# Shaping a minibinder against a bacterial HMA domain

Target, a bacterial HMA domain-containing protein: MKYKVNLSGLHCKGCRNLIKLSLEEADFANVQVNPEKKTAMFETDNKPEEIKKILDKVFKDLKGYGYSNIVNDE

Starting binder, 79 residues: SLPEIIDDSVEKILNKINEMPEVTVESVEELIKEEFANYPKLEEKMMKGFREELKKEKKFTKRAFAQTILMVHSQMMHQ

The predicted pose of the binder on its target:
């Protein structure tokens, strides 16, 4: 299943790399971060409620960054 | 400008970390030296901050290195 989220806190050119690496470390597949649209796309077999728990944990350790609007893109 | 120089060098370091199959403390320090070669005072600040913040990490993953570099980048921008 493919998902998309909105991102906040992307105030630097290297910020997308940190987000990408953080999501990959959380075992999301095919992670793509679009800094212009401020979105991340990824693939997982987890359900939306579990995705929220994982993202909450990831972004708790990423001070100054946030996510919202988990959308199933497929 | 000085903020743009720091931002550009940090992005280049993080791009290279993302592309490398493996990274070590020494290889990241070499990247800092390379990308700040023309700005020795900035290199010194980034290197010192990197070494201090890295002491707080338990595992040296690509994500841990990237997060450490961005924390120091933020500190340098707020000084």
């Amino acid at each position: 299943m493919k998902y998309k989220v909105n991102l906040s806190g992307l105030h630097c050119k290297g910020c997308r790399n940190l987000i990408k690496l953080s999501l990959e470390e959380a075992d999301f597949a095919n992670v793509q971060v679009n800094p212009e649209k401020k979105t991340a796309m990824f693939e997982t077999d987890n359900k939306p409620e579990e995705i929220k728990k994982i993202l909450d944990k990831v972004f708790k350790d990423l001070k100054g960054y946030g996510y919202s609007n988990i959308v199933n893109d497929e | 400008s000085l903020p743009e120089i720091i931002d550009d060098s940090v992005e280049k370091i993080l791009n290279k970390i993302n592309e490398m199959p493996e990274v070590t403390v020494e290889s990241v320090e070499e990247l800092i030296k390379e990308e700040f070669a023309n700005y020795p005072k900035l290199e010194e600040k980034m290197m010192k901050g990197f070494r201090e913040e890295l002491k707080k990490e338990k595992k040296f993953t690509k994500r841990a290195f990237a997060q450490t570099i961005l924390m120091v980048h933020s500190q340098m921008m707020h000084q």

The site had two neighbouring parts. Helix 1 of the binder ran past target K13, G14, R16 and N17 toward L21, while helix 4 and its preceding loop met target L18, L21, S22, E25 and D61. All structures and binding outcomes were estimated by computation, and none was measured. Each design was made from the best one so far, called the template, and every substitution was in the binder.

## The two contact helices

Binder E11, which lay against target K13 and formed a salt bridge with target R16, was changed to lysine. Predicted binding after E11K was far weaker. The binder could no longer be placed reliably on the target, probably because a positive charge now faced two basic side chains.

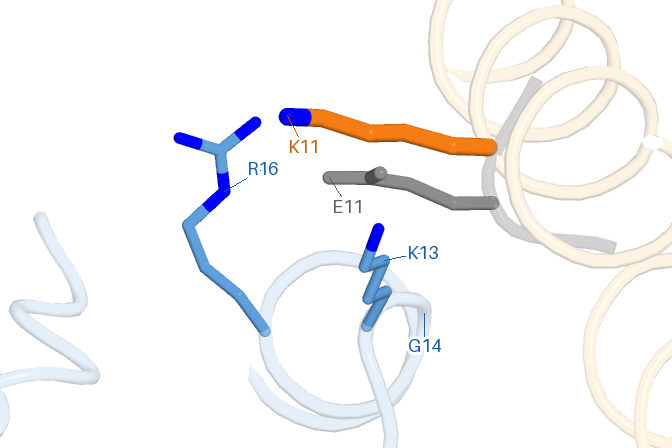
E11K beside target K13, G14 and R16, with the old side chain in gray, the new one in orange and target residues in blue. In every panel, a dashed line is a polar contact in that particular model; the discussion ignores those that don't recur across predictions.

L14F/Q67V altered both helices. L14 had rested against target G14 and N17, while Q67 had touched target L18 and hydrogen-bonded to the backbone of target D61. The result was predicted to be a much poorer binder than the template. No dependable model of the complex emerged, and this design could not separate the effects of the two substitutions.

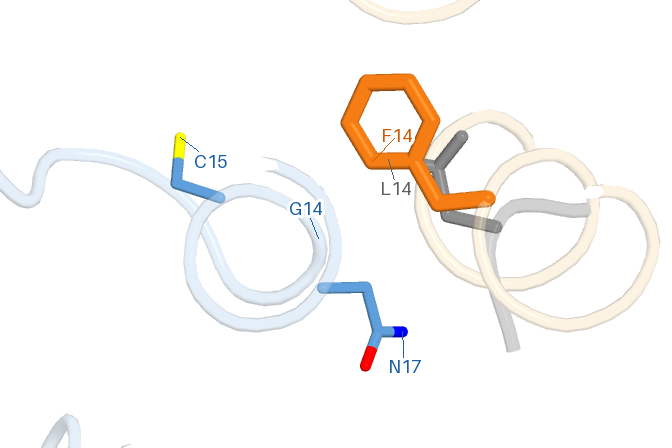
L14F beside target G14, C15 and N17.

Q67N shortened the side chain that reached target L18 and D61 but kept its amide. The modelled hold on the target was looser. N67 only grazed L18 and lost the hydrogen bond, and binder R63 lost its packing against target L18 and L21. The amide apparently needed the reach of glutamine.

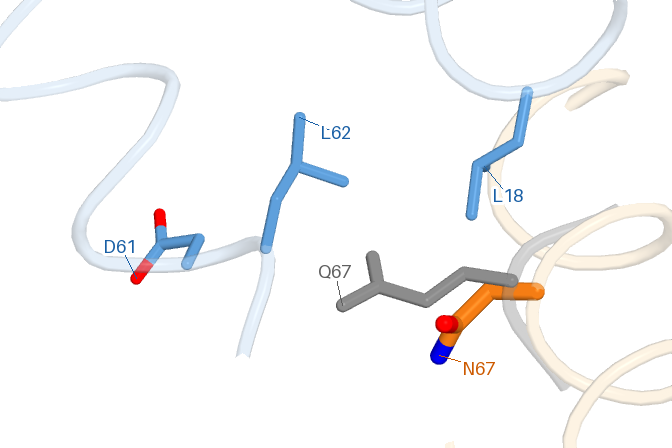
Q67N beside target L18, D61 and L62.

D7A removed a carboxylate that lay against target K13. In the computed complex, this variant bound less favorably than the template. A7 made no lasting contact and binder Q67 lost both its interactions, although binder N18 gained a hydrogen bond to target N17. An acid near K13 may have helped position the whole binder.

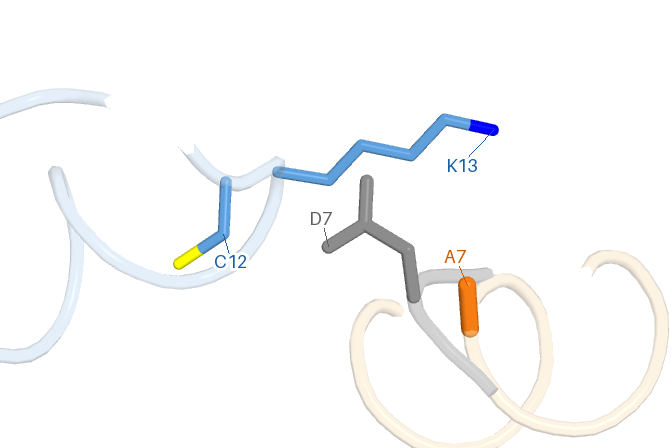
D7A beside target C12 and K13.

## Helix 1 around target N17

N18T, still made on the starting sequence, replaced an asparagine that touched target L21. Predicted binding was stronger, and this design became the template. T18 hydrogen-bonded to target N17 and leaned against target K20. Elsewhere, binder T61 gained packing with target E25, while binder D7 lost its contact with target K13. Threonine offers a hydroxyl and a methyl group, which plausibly suited a spot between an amide and the aliphatic stem of a lysine.

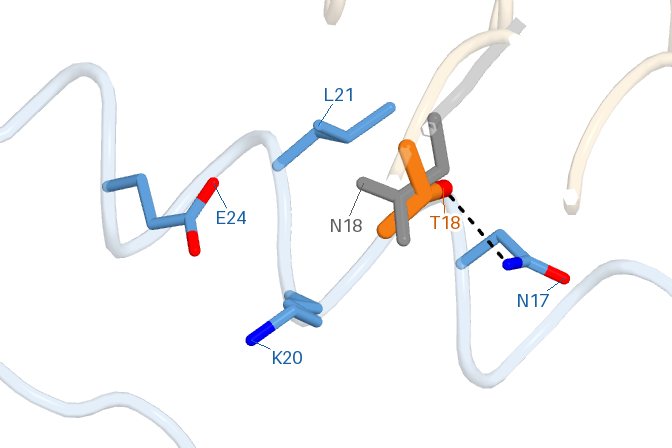
N18T beside target N17, K20, L21 and E24.

N15D placed a charge on a side chain that now hydrogen-bonded to target R16 and N17. The design was expected to be a better binder than the template, and replaced it. D15 kept the bond to N17 and formed a salt bridge with R16, against which binder E11 now also nestled. The gain probably came from adding a complementary charge with almost no change in shape.

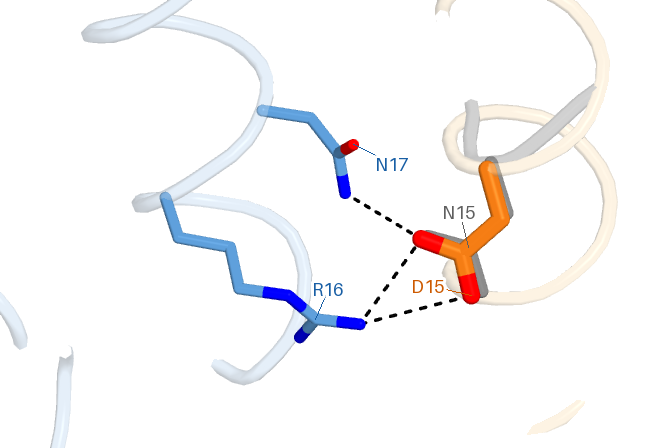
N15D beside target R16 and N17.

## Helix 4 and its preceding loop

In the N15D/N18T template, the only steady partner of binder Q67 was target L18. Changing it to arginine, Q67R, loosened the predicted hold. R67 merely brushed target L18 and D61, and binder R63 lost its contact with L18. The long, charged side chain seemed to fit poorly beside the leucine, and it formed no salt bridge with the nearby aspartate.

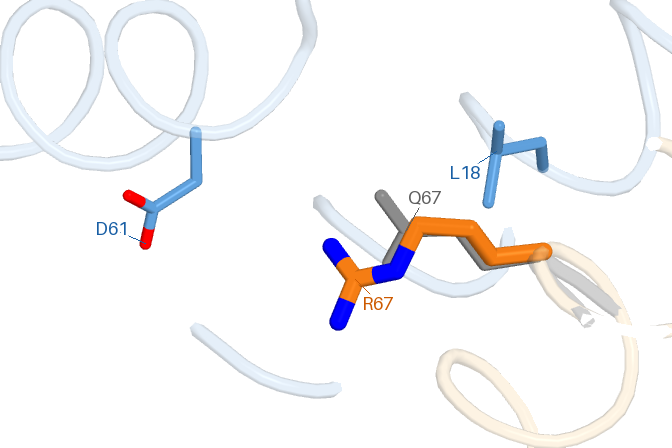
Q67R beside target L18 and D61.

Q67D put a short acid in place of the same glutamine against target L18. This variant was computed to bind less favorably than the template. D67 hardly reached L18. Lost nonpolar contact was a likely cause, as with asparagine and arginine, and repulsion from target D61 may have added to it.

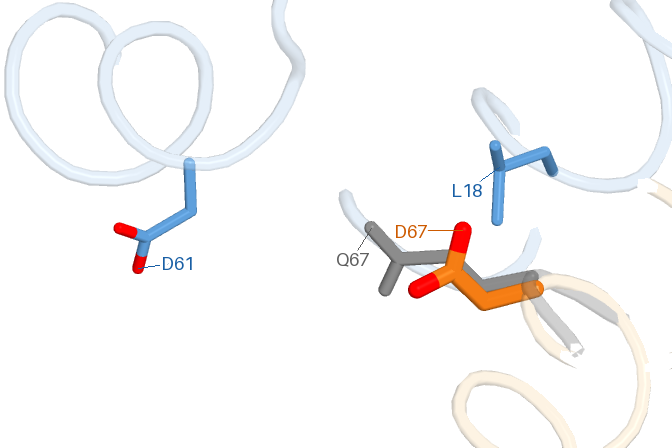
Q67D beside target L18 and D61.

I69L changed a residue that had no persistent contact with the target. Modelled binding was stronger, and the substitution was carried forward. L69 also stayed out of the interface, but binder A66 now met target L18, and binder D7 regained target K13 and hydrogen-bonded to its backbone. Leucine favors helices more than isoleucine does and may have adjusted how helix 4 sat, an indirect effect.

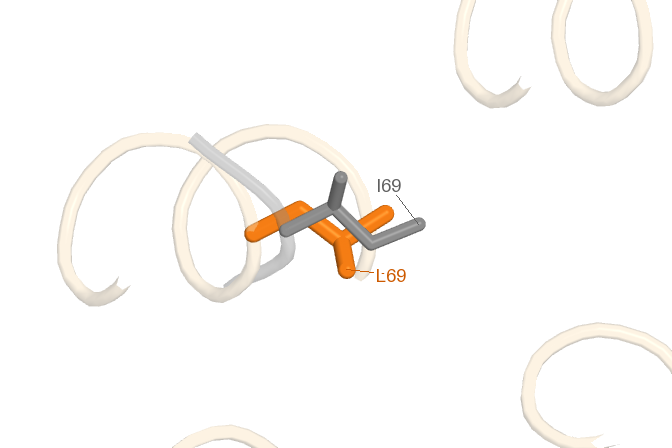
I69L, with no target residue close enough to be drawn.

T61S removed a methyl group from a loop residue that both touched and hydrogen-bonded to target E25. The design was predicted to be about on par with the template, which was retained. S61 kept the hydrogen bond without the packing, and binder A66 lost its contact with target L18. The hydroxyl appeared to be the more useful part of this side chain.

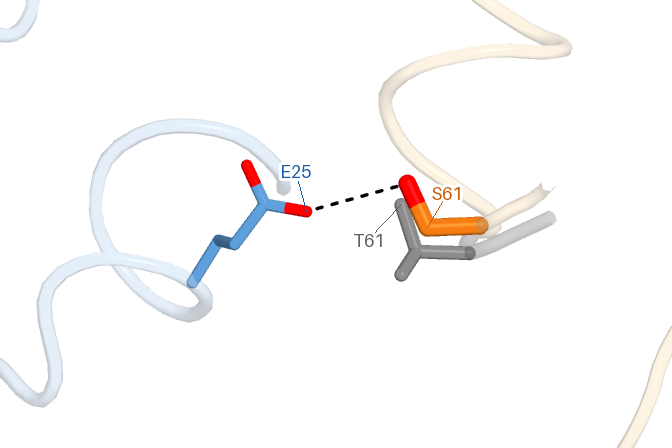
T61S beside target E25.

M71E introduced an acid at a position with no regular partner on the target. The computed hold was neither clearly tighter nor looser, so M71 stayed. E71 found no partner either, which probably explained why the charge was tolerated.

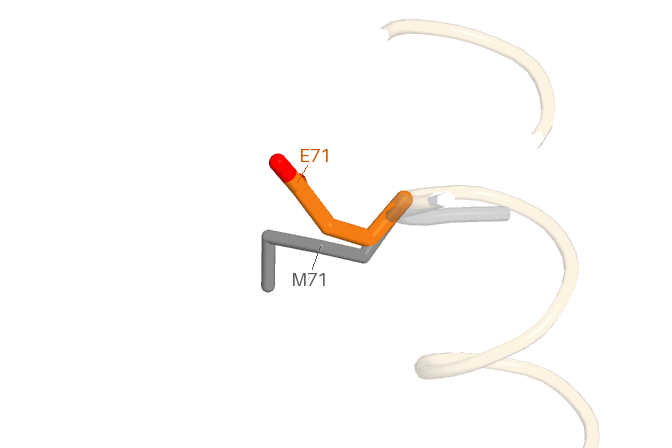
M71E, with no target residue near enough to be shown.

F60Y/H73Q changed a loop residue with no steady target contact and a histidine that just grazed target C12. In the modelled complex, the variant bound more favorably, and it became the template. Y60 remained out of contact and Q73 still only grazed C12, but binder D7 now settled against that cysteine. The contacts of the new residues did not explain the gain, and neither could be credited alone.

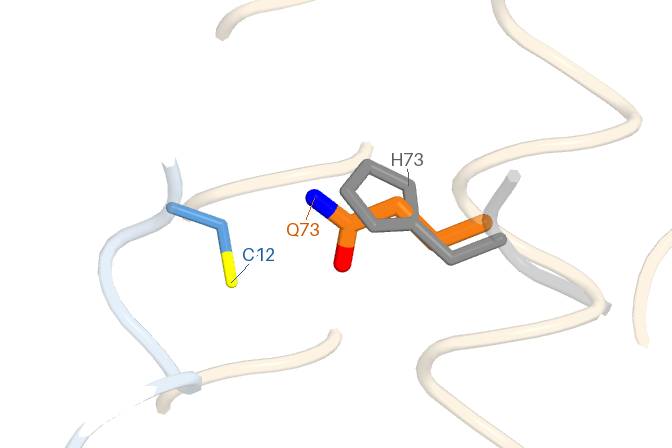
H73Q beside target C12.

## The face over target G14, R16 and L18

L14F, this time alone, enlarged the leucine lying against target G14 and N17. Predicted binding was far weaker, and no reliable arrangement of the complex was found. Because glycine has no side chain, binder L14 lay close to the target backbone, where there was probably no room for an aromatic ring.

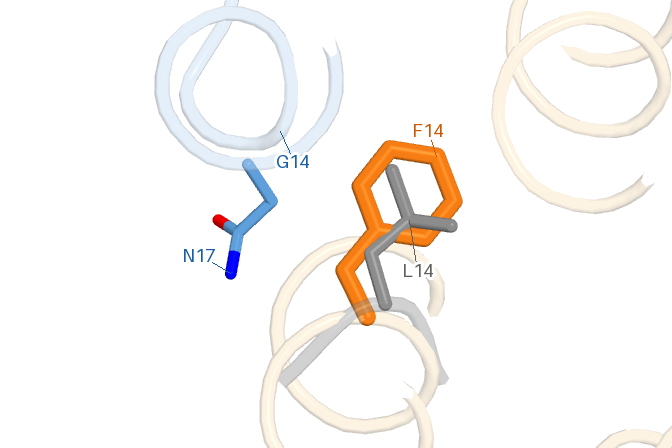
L14F beside target G14 and N17.

I17P/Q67Y replaced an isoleucine that lightly touched target L21 and the glutamine that, in this template, contacted both target L18 and the backbone of target D61. The design was expected to be a far poorer binder. Y67 kept contact with L18 but lost the hydrogen bond, and P17 had no lasting partner. Binder T18 lost its bond to target N17, and binder R63 its packing with target L18. Proline may have distorted helix 1, and tyrosine may have crowded R63, but their effects were not isolated.

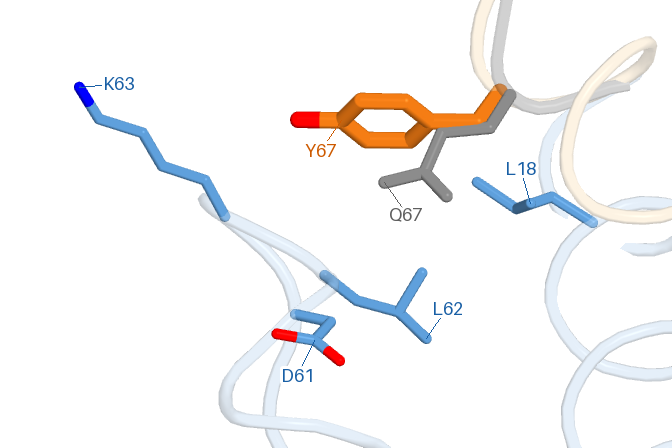
Q67Y beside target L18, D61, L62 and K63.

E11Q neutralized the glutamate that lay against target K13 and R16 and formed a salt bridge with the latter. The modelled hold became much looser. Q11 kept K13 and hydrogen-bonded to target N17 and the backbone of target G14, but let go of R16. Binder L14 lost target G14, and binder D7 traded its contacts with target C12 and the K13 backbone for a salt bridge to K13. Together with E11K, this suggested that position 11 needed a negative charge, which new hydrogen bonds could not replace.

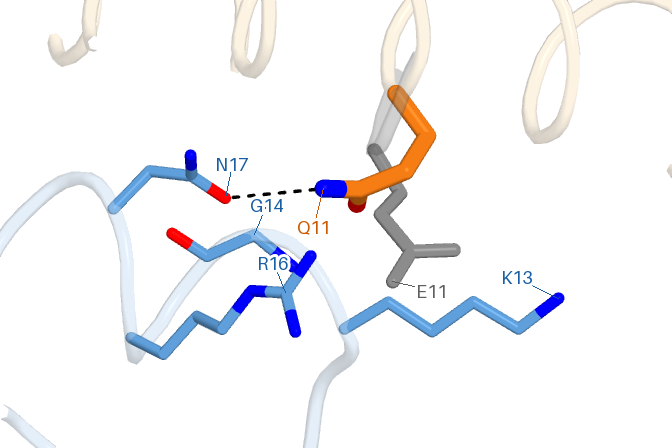
E11Q beside target K13, G14, R16 and N17.

L14Q/D15S changed both the leucine over target G14 and N17 and the aspartate that engaged target R16 and N17. The variant was computed to bind far less favorably than the template. Q14 kept the leucine's contacts and, like binder E11, gained a hydrogen bond to N17, which S15 only skimmed. The salt bridge from position 15 disappeared, as did the packing of binder D7 with target C12, that of binder E11 with target R16, and the bond from binder T18 to N17. Losing a charge and losing a nonpolar side chain could both have contributed.

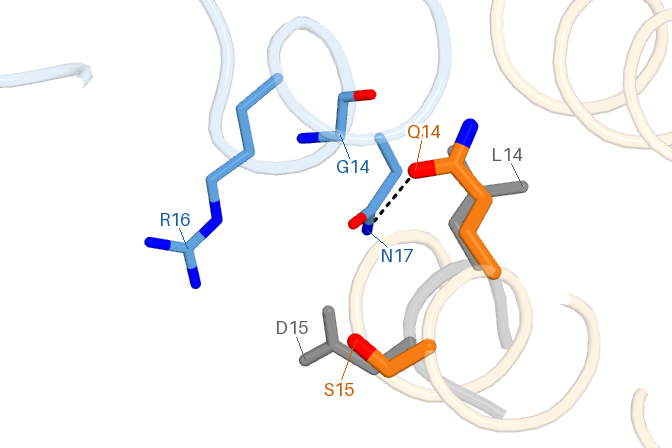
L14Q/D15S beside target G14, R16 and N17.

L14H put a polar ring in place of the leucine against target G14 and N17. Predicted binding was far weaker. H14 touched both residues and hydrogen-bonded to the G14 backbone, yet binder D7 lost target C12 and binder A66 lost target L18. Considered with phenylalanine and glutamine, histidine suggested that this position depended on both the shape and the nonpolar character of leucine.

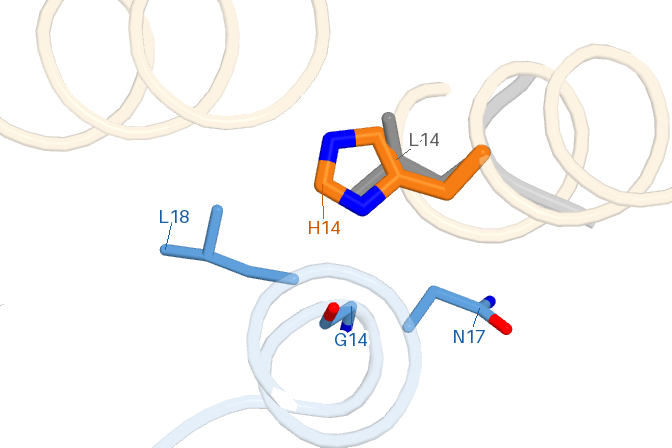
L14H beside target G14, N17 and L18.

## The whole interface

The best design was N15D/N18T/F60Y/I69L/H73Q. Its interface was modelled with confidence, and it was predicted to bind far better than the starting binder.

Final sequence: SLPEIIDDSVEKILDKITEMPEVTVESVEELIKEEFANYPKLEEKMMKGFREELKKEKKYTKRAFAQTLLMVQSQMMHQ

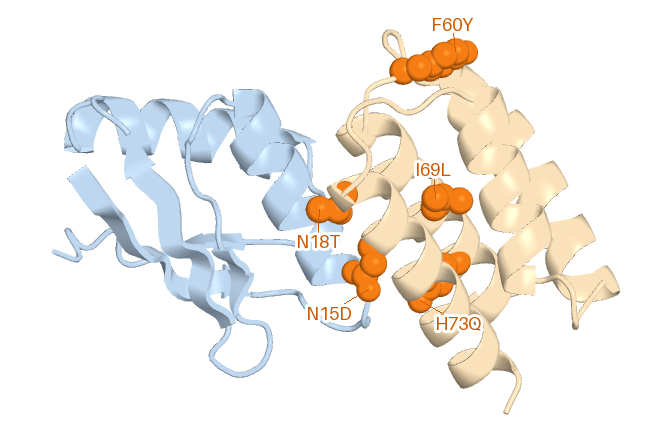
The final complex, with the target in pale blue, the binder in pale orange and side chains that differ from the start as orange spheres.

Along helix 1, the predictions favored acids facing the target's basic residues: binder D7 and D8 at target K13, and binder E11 and D15 at target R16. They also favored leucine at position 14 over target G14, and threonine at 18 between target N17 and K20.

On the other side, binder R63, A66, Q67 and L70 covered target L18, binder K62 and R63 met target L21, and the charge of R63 and a hydroxyl at position 61 engaged target E25. Of these positions, only 61 and 67 were varied, and binder D8 was also untested. Positions with little or no contact mattered too, since L69 and the Y60/Q73 pair improved predicted binding.

The predictions argued against removing the acid at binder position 7 or 11, placing a ring or polar group at 14, replacing glutamine at 67 and, less certainly, putting proline in helix 1. Extra hydrogen bonds did not make up for a lost salt bridge or a poorer nonpolar fit.